Student: How does an antibody grip a site where exposed hydrophobic side chains lie among both acidic and basic ones? The target is a YdhG-like domain-containing protein, and the binder is an antibody Fv.

Target: MAMPKFESVAEYDAHCSVEGRAALGVIRSLTAQLVKDPEERLSYGIPTLFVGGKRIVHMAAWAEHLALYPVPPSPPDDPGLASNLEPYVKGKGTLYFPYAAGLPTAVLERVLRAHLIRAGQWPA

Starting binder: VH: QVQLQHSGGGLEQPGGSLRISCAASGFTVSSHAMSWVRQAPGKGLQWVSTIGRLSDIAHYADSVRGRFTVSRDTSKNMVYLQMNSLRVEDTALYYCVKQGLFDFFWGQGTLVTVSS VL: DIQMTQSPATLSVSPGETVTLSCRASQSIYNLLAWYRHKAGQAPMILVSGASIRASGAPARFSGSGYGTEFTLTITSLQSEDFAVYYCLQFMRYPWTFGQGTKVEVK

Structure prediction before any mutation:
């Protein structure tokens, strides 16, 4: 699928469906609860979270699903994460969350935390 | 049914200490971020502090950082705000707030008065 | 810190009127904006969150819109309980900040 070039996260969001914008809102709300100073900007054409200057996760709101890239490694204190992520893995590095199934917020929070740990930004 | 029951408010002198409490029912305090918000007489609402649900990391408004400590006791399903080095400007109605992703549930508040 | 500016400061209106309240953020907060009604002696009541999602239990006469930095709350057919102070809250980043409030009072 060809994506339009967007100049900002705000422009990207304006072209999302209602469901896609709501899904991005879930990730943003979870992030706001986990870290003090999250930053967000486009990278590779999609919204990308940064903390402490470190890339945390890419997110994209597609027509029928939220995608997160990449799949994080399981942290030492959350060794079951990889198993719990298996239903959401698509391809080599995509986590796939259909809007119709409802977003699994507890799983998404664990994904965000795992990326923060990998990036050396937990706790923030 | 969600309920937040306040206790511990009262009168204190500047420089004193007070602990206010929020007893939760209908949910587990460890499953949500919990916040304190206050309203001084004749003023608007001011966020005071939040304790996160995942790691118990706490955040504070600049005006209270170093003086106030938010905590919770999961076994009693309680949230606390320990207020030390109280100042007259800390006089306010203090609300305990259960935070969801987009939902916020407020208790009825407890009054803290700081005067000589 | 993100500053939230509400307008007008005070609004004098009659029951049954439709009003629009405004809230502006000093930088983008996406849709991480909530609206509250606060009557003296009561806990603040959430009306709208996510900028436009009516909260569970909030009357249908309340609706919100906006994204980024500019937000509005519309109240159709004001009821007696709607004469109160209204606050917007940004929850995009700490410290969370409220607007200074809009007082809606009977004309």
């Amino acid at each position: 699928m060809a994506m339009p070039k967007f100049e900002s996260v705000a422009e990207y969001d304006a072209h999302c469906s209602v469901e896609g914008r709501a899904a991005l809102g879930v990730i943003r709300s979870l992030t706001a609860q986990l870290v003090k100073d999250p930053e967000e900007r486009l990278s590779y054409g999609i919204p990308t979270l940064f903390v402490g200057g470190k890339r945390i996760v890419h997110m994209a709101a597609w027509a029928e699903h939220l995608a997160l890239y990449p799949v994080p490694p399981s942290p030492p204190d959350d060794p079951g994460l990889a198993s719990n992520l298996e239903p959401y893995v698509k391809g080599k590095g995509t986590l796939y969350f259909p809007y119709a199934a409802g977003l699994p917020t507890a799983v998404l929070e664990r994904v965000l935390r795992a990326h923060l740990i990998r990036a050396g930004q937990w706790p923030a | 049914q969600v309920q937040l029951q306040h206790s511990g408010g009262g009168l204190e002198q500047p420089g004193g200490s007070l602990r206010i409490s929020c007893a939760a029912s209908g949910f587990t305090v460890s499953s949500h971020a919990m916040s304190w918000v206050r309203q001084a007489p004749g003023k608007g609402l001011q966020w005071v502090s939040t304790i996160g649900r995942l790691s118990d990391i706490a955040h504070y408004a600049d005006s209270v950082r170093g003086r106030f400590t938010v905590s919770r006791d999961t076994s009693k399903n309680m949230v606390y705000l320990q207020m030390n080095s109280l100042r007259v400007e800390d006089t306010a109605l203090y609300y305990c707030v259960k935070q969801g992703l987009f939902d916020f549930f407020w208790g009825q508040g407890t009054l803290v008065t700081v005067s000589s | 810190d993100i500053q939230m500016t509400q307008s007008p400061a005070t609004l004098s209106v009659s029951p049954g009127e439709t009003v629009t309240l405004s809230c502006r953020a000093s930088q983008s907060i996406y849709n991480l904006l909530a609206w509250y009604r606060h009557k003296a002696g009561q806990a603040p009541m959430i009306l709208v969150s996510g900028a436009s999602i009516r909260a569970s239990g909030a009357p249908a006469r309340f609706s919100g819109s906006g994204y980024g930095t500019e937000f509005t709350l519309t109240i159709t057919s004001l009821q007696s309980e709607d004469f109160a102070v209204y606050y917007c809250l940004q929850f995009m980043r700490y410290p969370w900040t409220f607007g200074q409030g809009t007082k809606v009072e009977v004309k």

Tutor: It has to cover the greasy patches while accommodating the charges. All structures and binding changes here come from computation, not measurement. Binder residues carry HC or LC, for heavy or light chain; unprefixed residues are the target's. Numbering is sequential along each chain.

Student: HC Gly52, in CDR-H2, has no stable target contact. Does HC G52I sacrifice binding strength?

Tutor: No, predicted strength improves, and this candidate becomes the baseline. The isoleucine rests against Leu34, although HC Leu54 and HC Ile57 give up some contacts. It probably fills hydrophobic space that glycine leaves empty.

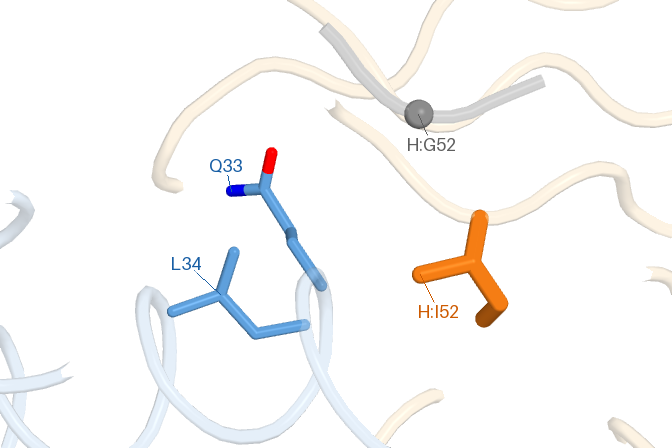
HC G52I near Gln33 and Leu34, with the old residue gray, the new orange and the target's residues blue. Here and below, any dashes link polar atoms that lie close in one sampled model; the description keeps to bonds found in a majority of the models.

Student: LC Tyr30, in CDR-L1, lies against Val9, Arg28 and Glu40, hydrogen-bonding to the last. What's the effect of LC Y30T?

Tutor: Negative, by prediction, so tyrosine stays. Threonine keeps only Arg28 and seems too short to span the patch.

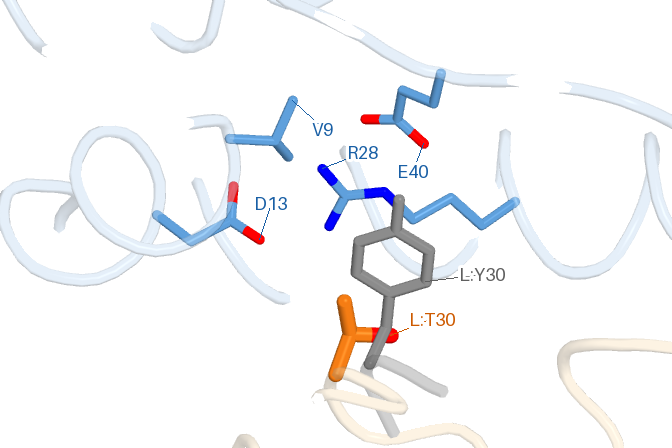
LC Y30T with Val9, Asp13, Arg28 and Glu40.

Student: HC Phe102, in CDR-H3, covers Gly25 and Ser29 on a helix. Is HC F102L likely to make the binder stickier?

Tutor: No, predicted binding is about the same, and the baseline stands. Leucine meets Ala22, Gly25 and Val26 as the binder shifts, trading contacts elsewhere. Another sizeable hydrophobe can apparently serve here.

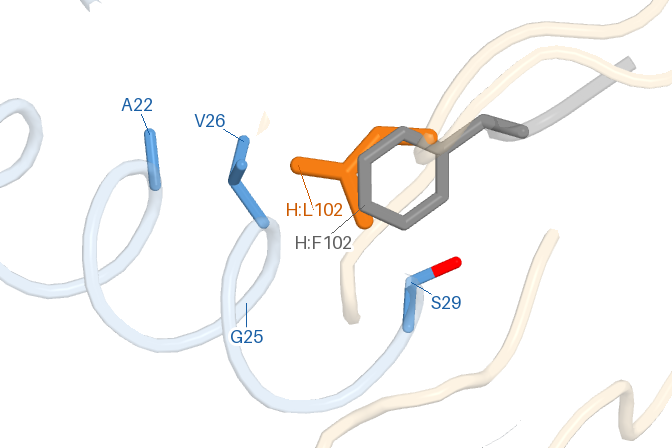
HC F102L with Ala22, Gly25, Val26 and Ser29.

Student: Does HC F102Q, replacing that same ring, retain, exceed or fall short of the baseline's binding?

Tutor: It is predicted to fall far short. Glutamine only grazes Ala22 and Val26; its polar amide probably suits this nonpolar stretch poorly.

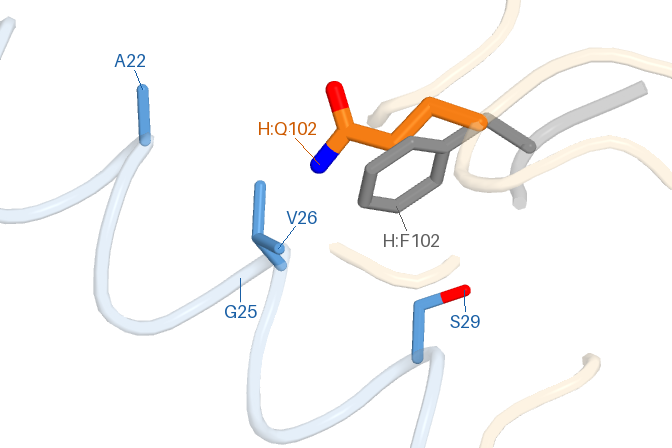
HC F102Q with Ala22, Gly25, Val26 and Ser29.

Student: I'm thinking about LC Y30R, replacing the tyrosine over Val9, Arg28 and Glu40. Worth it?

Tutor: Probably not; binding is predicted to fall sharply. The arginine cannot be placed reliably, so contacts offer no explanation. Repulsion from Arg28 is one possibility.

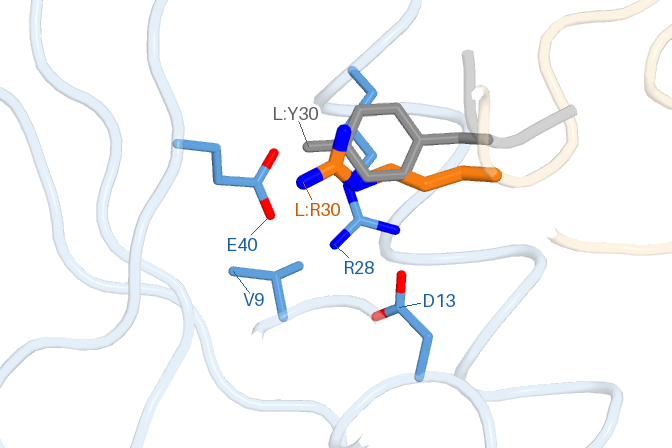
LC Y30R with Val9, Asp13, Arg28 and Glu40.

Student: LC Met92, in CDR-L3, just brushes Ala32 and Pro38. Does LC M92R cost binding strength?

Tutor: No, computed strength improves, and the mutation joins the baseline. Arginine brushes the same residues plus Glu39. Such light contact explains little, but attraction to that acidic side chain may help.

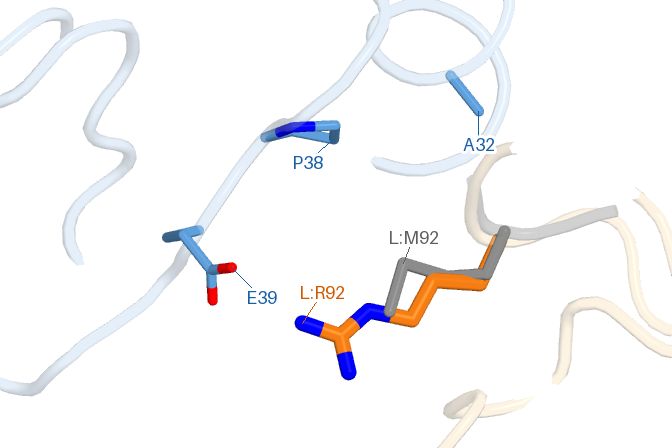
LC M92R with Ala32, Pro38 and Glu39.

Student: LC Asn31, in CDR-L1, hardly reaches Gly25. What's the effect of LC N31Y, in brief?

Tutor: Strongly negative in the prediction, so asparagine stays. Tyrosine lies against Arg21, and contacts appear elsewhere too. These gains don't explain the loss: a candidate can touch more and still fare worse.

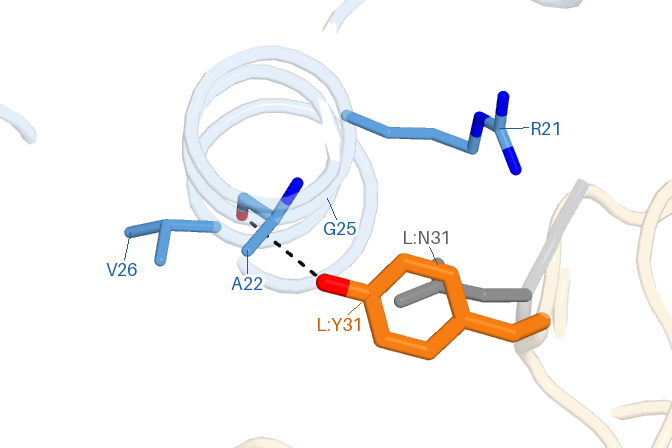
LC N31Y with Arg21, Ala22, Gly25 and Val26.

Student: HC Gln99, in CDR-H3, leans on Gln33. Is HC Q99M likely to be stickier?

Tutor: No, expect little change; the baseline stays. Methionine only skims Gln33, while LC Trp96 picks up contact with that residue, perhaps compensating.

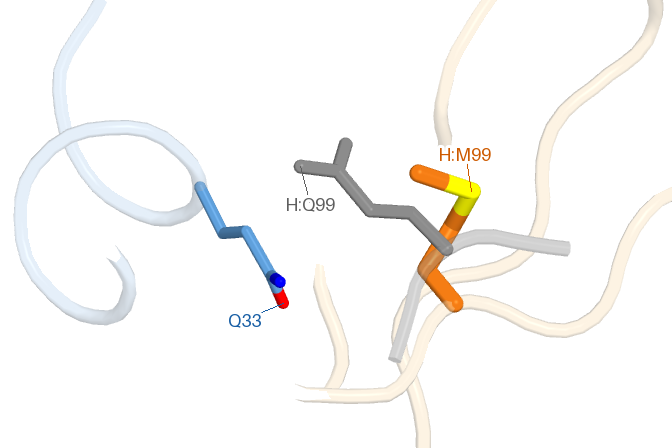
HC Q99M with Gln33.

Student: HC Leu54 touches Glu109 and Trp122. HC Leu101 touches Val26, Ser29 and Leu30, with a backbone hydrogen bond to Ser29. Does HC L54F with HC L101F match, exceed or fall short of the baseline?

Tutor: Its modelled binding falls short, so both leucines stay. HC Phe54 adds Leu34 and Arg113. HC Phe101 trades packing against Ser29 for Thr105 and adds a backbone hydrogen bond to Gln33. Nearby, HC Arg53 loses its packing with Gln33, and HC Phe102 with Val26. The rings may crowd their neighbours, but neither can be blamed alone.

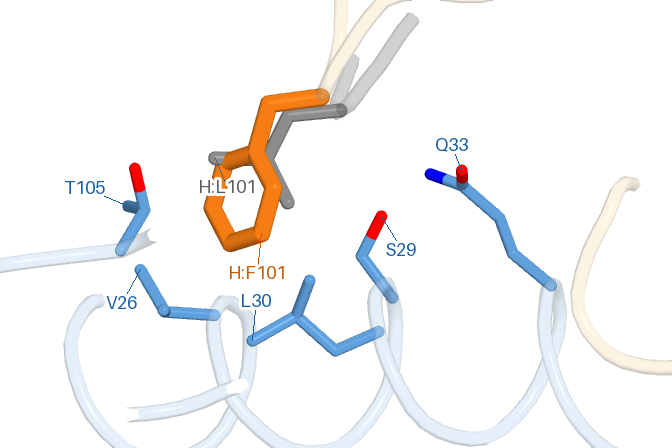
HC L101F with Val26, Ser29, Leu30, Gln33 and Thr105.

Student: LC Phe91 grazes Ser29 and Ala32, and LC Arg92 grazes Ala32, Pro38 and Glu39. Is LC F91Y with LC R92G worth it?

Tutor: Probably not; a large drop is predicted. Tyrosine just reaches Ser29, and glycine Ala32. HC Leu101 and HC Phe102 stop packing against Ser29, and framework LC Tyr67 loses its hydrogen bond to Asp13. Lost charge, a looser loop or the added hydroxyl could each contribute.

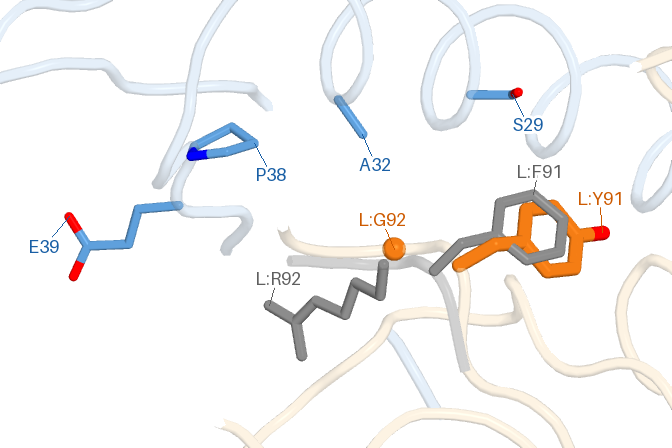
LC F91Y and LC R92G with Ser29, Ala32, Pro38 and Glu39.

Student: Does LC R92H alone, replacing that arginine beside Pro38 and Glu39, sacrifice strength?

Tutor: Yes, predicted binding weakens, so arginine stays. Histidine keeps only a light touch on Ala32. It is shorter and mostly uncharged, which fits the idea that a long, positive side chain helps near Glu39.

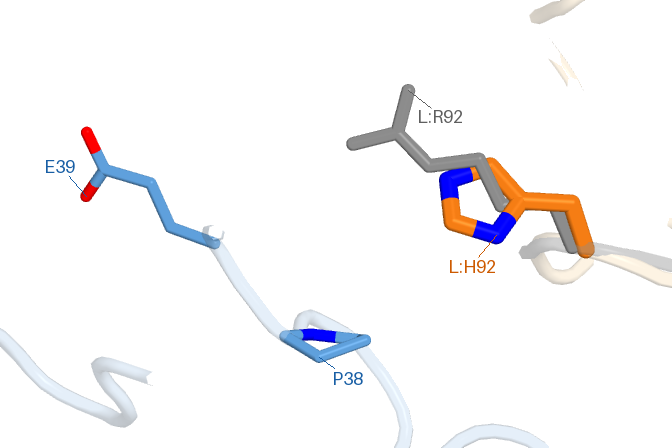
LC R92H with Pro38 and Glu39.

Student: The HC Gly100 backbone hydrogen-bonds to Gln33, and HC Phe102 now covers Gly25, Val26 and Ser29. What does HC G100E with HC F102V do?

Tutor: Negative is the prediction, and neither is kept. Glutamate loses the hydrogen bond and only skims Gln33, though the HC Leu101 backbone gains a bond there. Valine scarcely reaches Ser29. The loop may need glycine's flexibility, a larger hydrophobe than valine, or both.

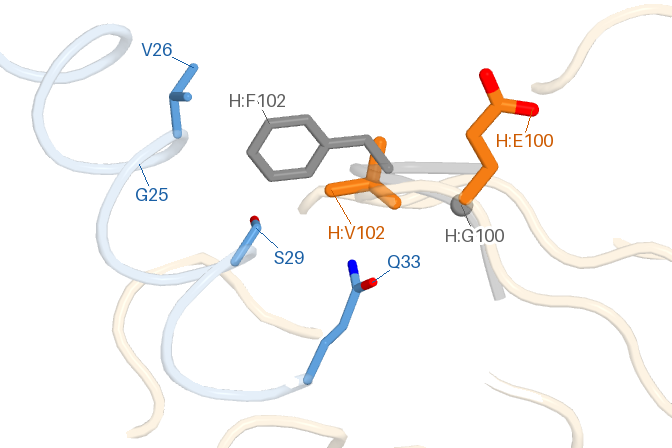
HC G100E and HC F102V with Gly25, Val26, Ser29 and Gln33.

Student: In the current baseline, HC Ile52 only brushes Gln33 and Leu34. Would HC I52F make the binder stickier?

Tutor: No, computed binding is about level, so isoleucine stays. The ring lies along Leu34, Val35 and Lys36. Either hydrophobe seems to fill the gap, with no clear reward for extra bulk.

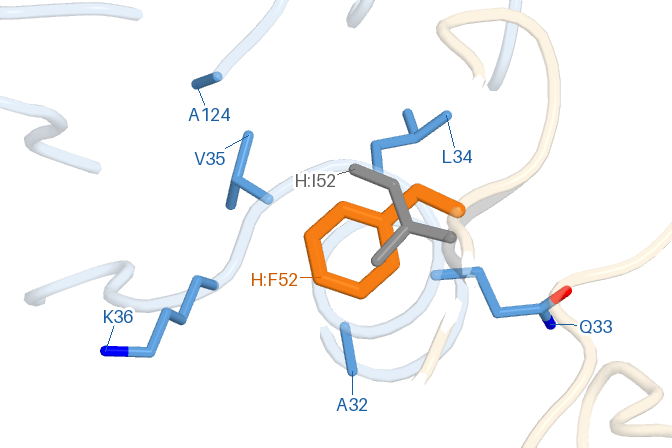
HC I52F with Gln33, Leu34, Val35 and Lys36.

Student: LC Leu32 sits against Arg28 and Ser29. LC Arg93 forms salt bridges with Asp37 and Glu39 and hydrogen-bonds to the Pro38 backbone. Does LC L32A with LC R93S retain, exceed or fall short of baseline binding?

Tutor: It falls far short in the prediction. Alanine has no stable contact, and serine merely grazes Lys36, Asp37 and Pro38. Lost packing and lost charge pairing are both plausible causes, and this candidate cannot separate them.

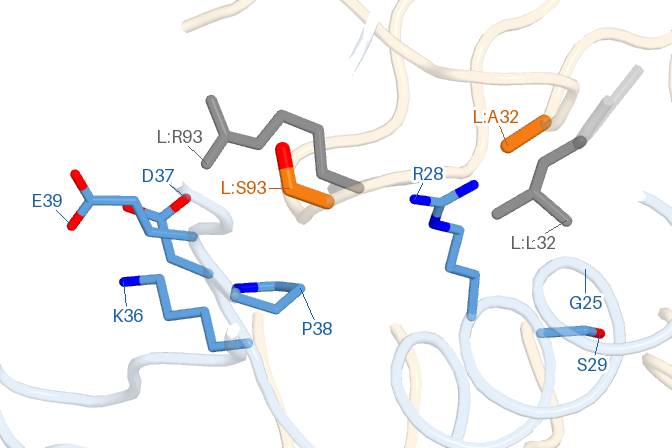
LC L32A and LC R93S with Arg28, Ser29, Asp37, Pro38 and Glu39.

Student: HC Arg53 contacts Gln33, Leu34 and Glu109, with a hydrogen bond to Gln33 and a salt bridge to Glu109. LC Tyr30 now rests only on Arg28. Is HC R53L with LC Y30F worth it?

Tutor: Probably, yes. A gain is predicted, and both enter the baseline. Leucine gives up the salt bridge but touches the same residues, and its backbone hydrogen-bonds to that of Gln33. Phenylalanine spans Val9, Arg28 and Glu40. HC Ile52 gains Trp122 and HC Leu54 regains Leu34, while CDR-H3 sheds some packing. Better hydrophobic fit may explain the gain, but neither mutation earns the credit alone.

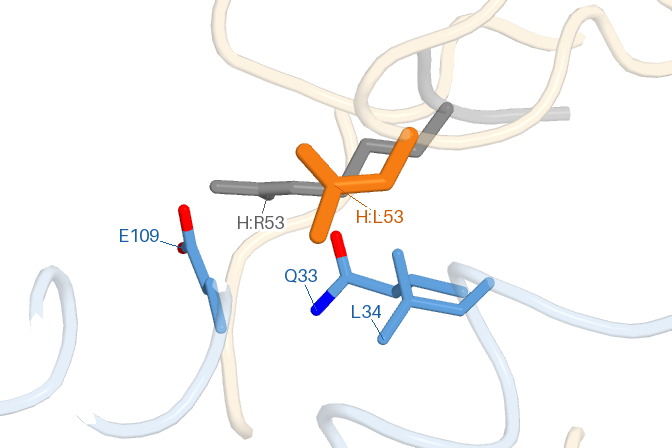
HC R53L with Gln33, Leu34 and Glu109.

Student: Which design is best overall?

Tutor: That candidate, carrying HC G52I, HC R53L, LC Y30F and LC M92R. Its predicted binding is far better than the starting design's, and its interface is modelled with confidence.

Final binder: VH: QVQLQHSGGGLEQPGGSLRISCAASGFTVSSHAMSWVRQAPGKGLQWVSTIILLSDIAHYADSVRGRFTVSRDTSKNMVYLQMNSLRVEDTALYYCVKQGLFDFFWGQGTLVTVSS VL: DIQMTQSPATLSVSPGETVTLSCRASQSIFNLLAWYRHKAGQAPMILVSGASIRASGAPARFSGSGYGTEFTLTITSLQSEDFAVYYCLQFRRYPWTFGQGTKVEVK

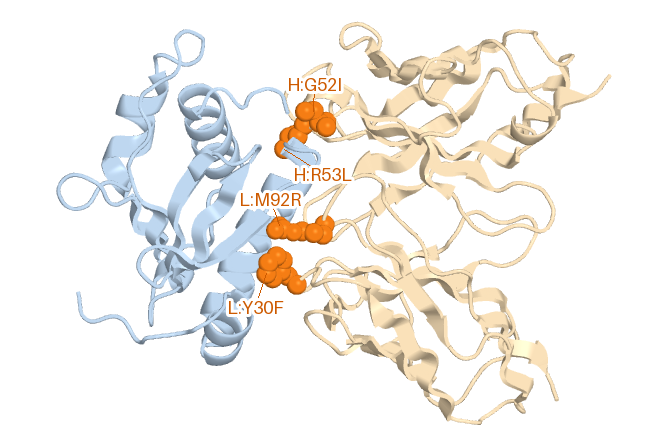
The final complex, with the target pale blue, the binder pale orange and the mutated side chains as orange spheres.

Student: So what does this target want from a binder?

Tutor: The predictions favor fitted hydrophobes over its helices. HC Ile52, HC Leu53 and HC Leu54 together cover Leu34, Glu109 and the nearby Trp122. HC Leu101 and a phenylalanine or leucine at HC position 102 cover the stretch from Gly25 to Leu30, with LC Leu32 alongside. An aromatic ring at LC position 30 suits the patch around Arg28.

Polar contacts complete the modelled interface: heavy-chain backbone hydrogen bonds to Ser29 and Gln33, and LC Tyr67 bonding to Asp13 and Arg28. Arginines are favored at LC positions 92 and 93, near Asp37 and Glu39, though the mutations at LC Arg93 and LC Leu32 come only as a pair.

The predictions argue against glutamine at HC position 102, threonine or arginine at LC position 30, tyrosine at LC position 31, and removing positive charge from CDR-L3. They also discourage enlarging HC Leu54 and HC Leu101 together, since extra bulk need not bring a better fit.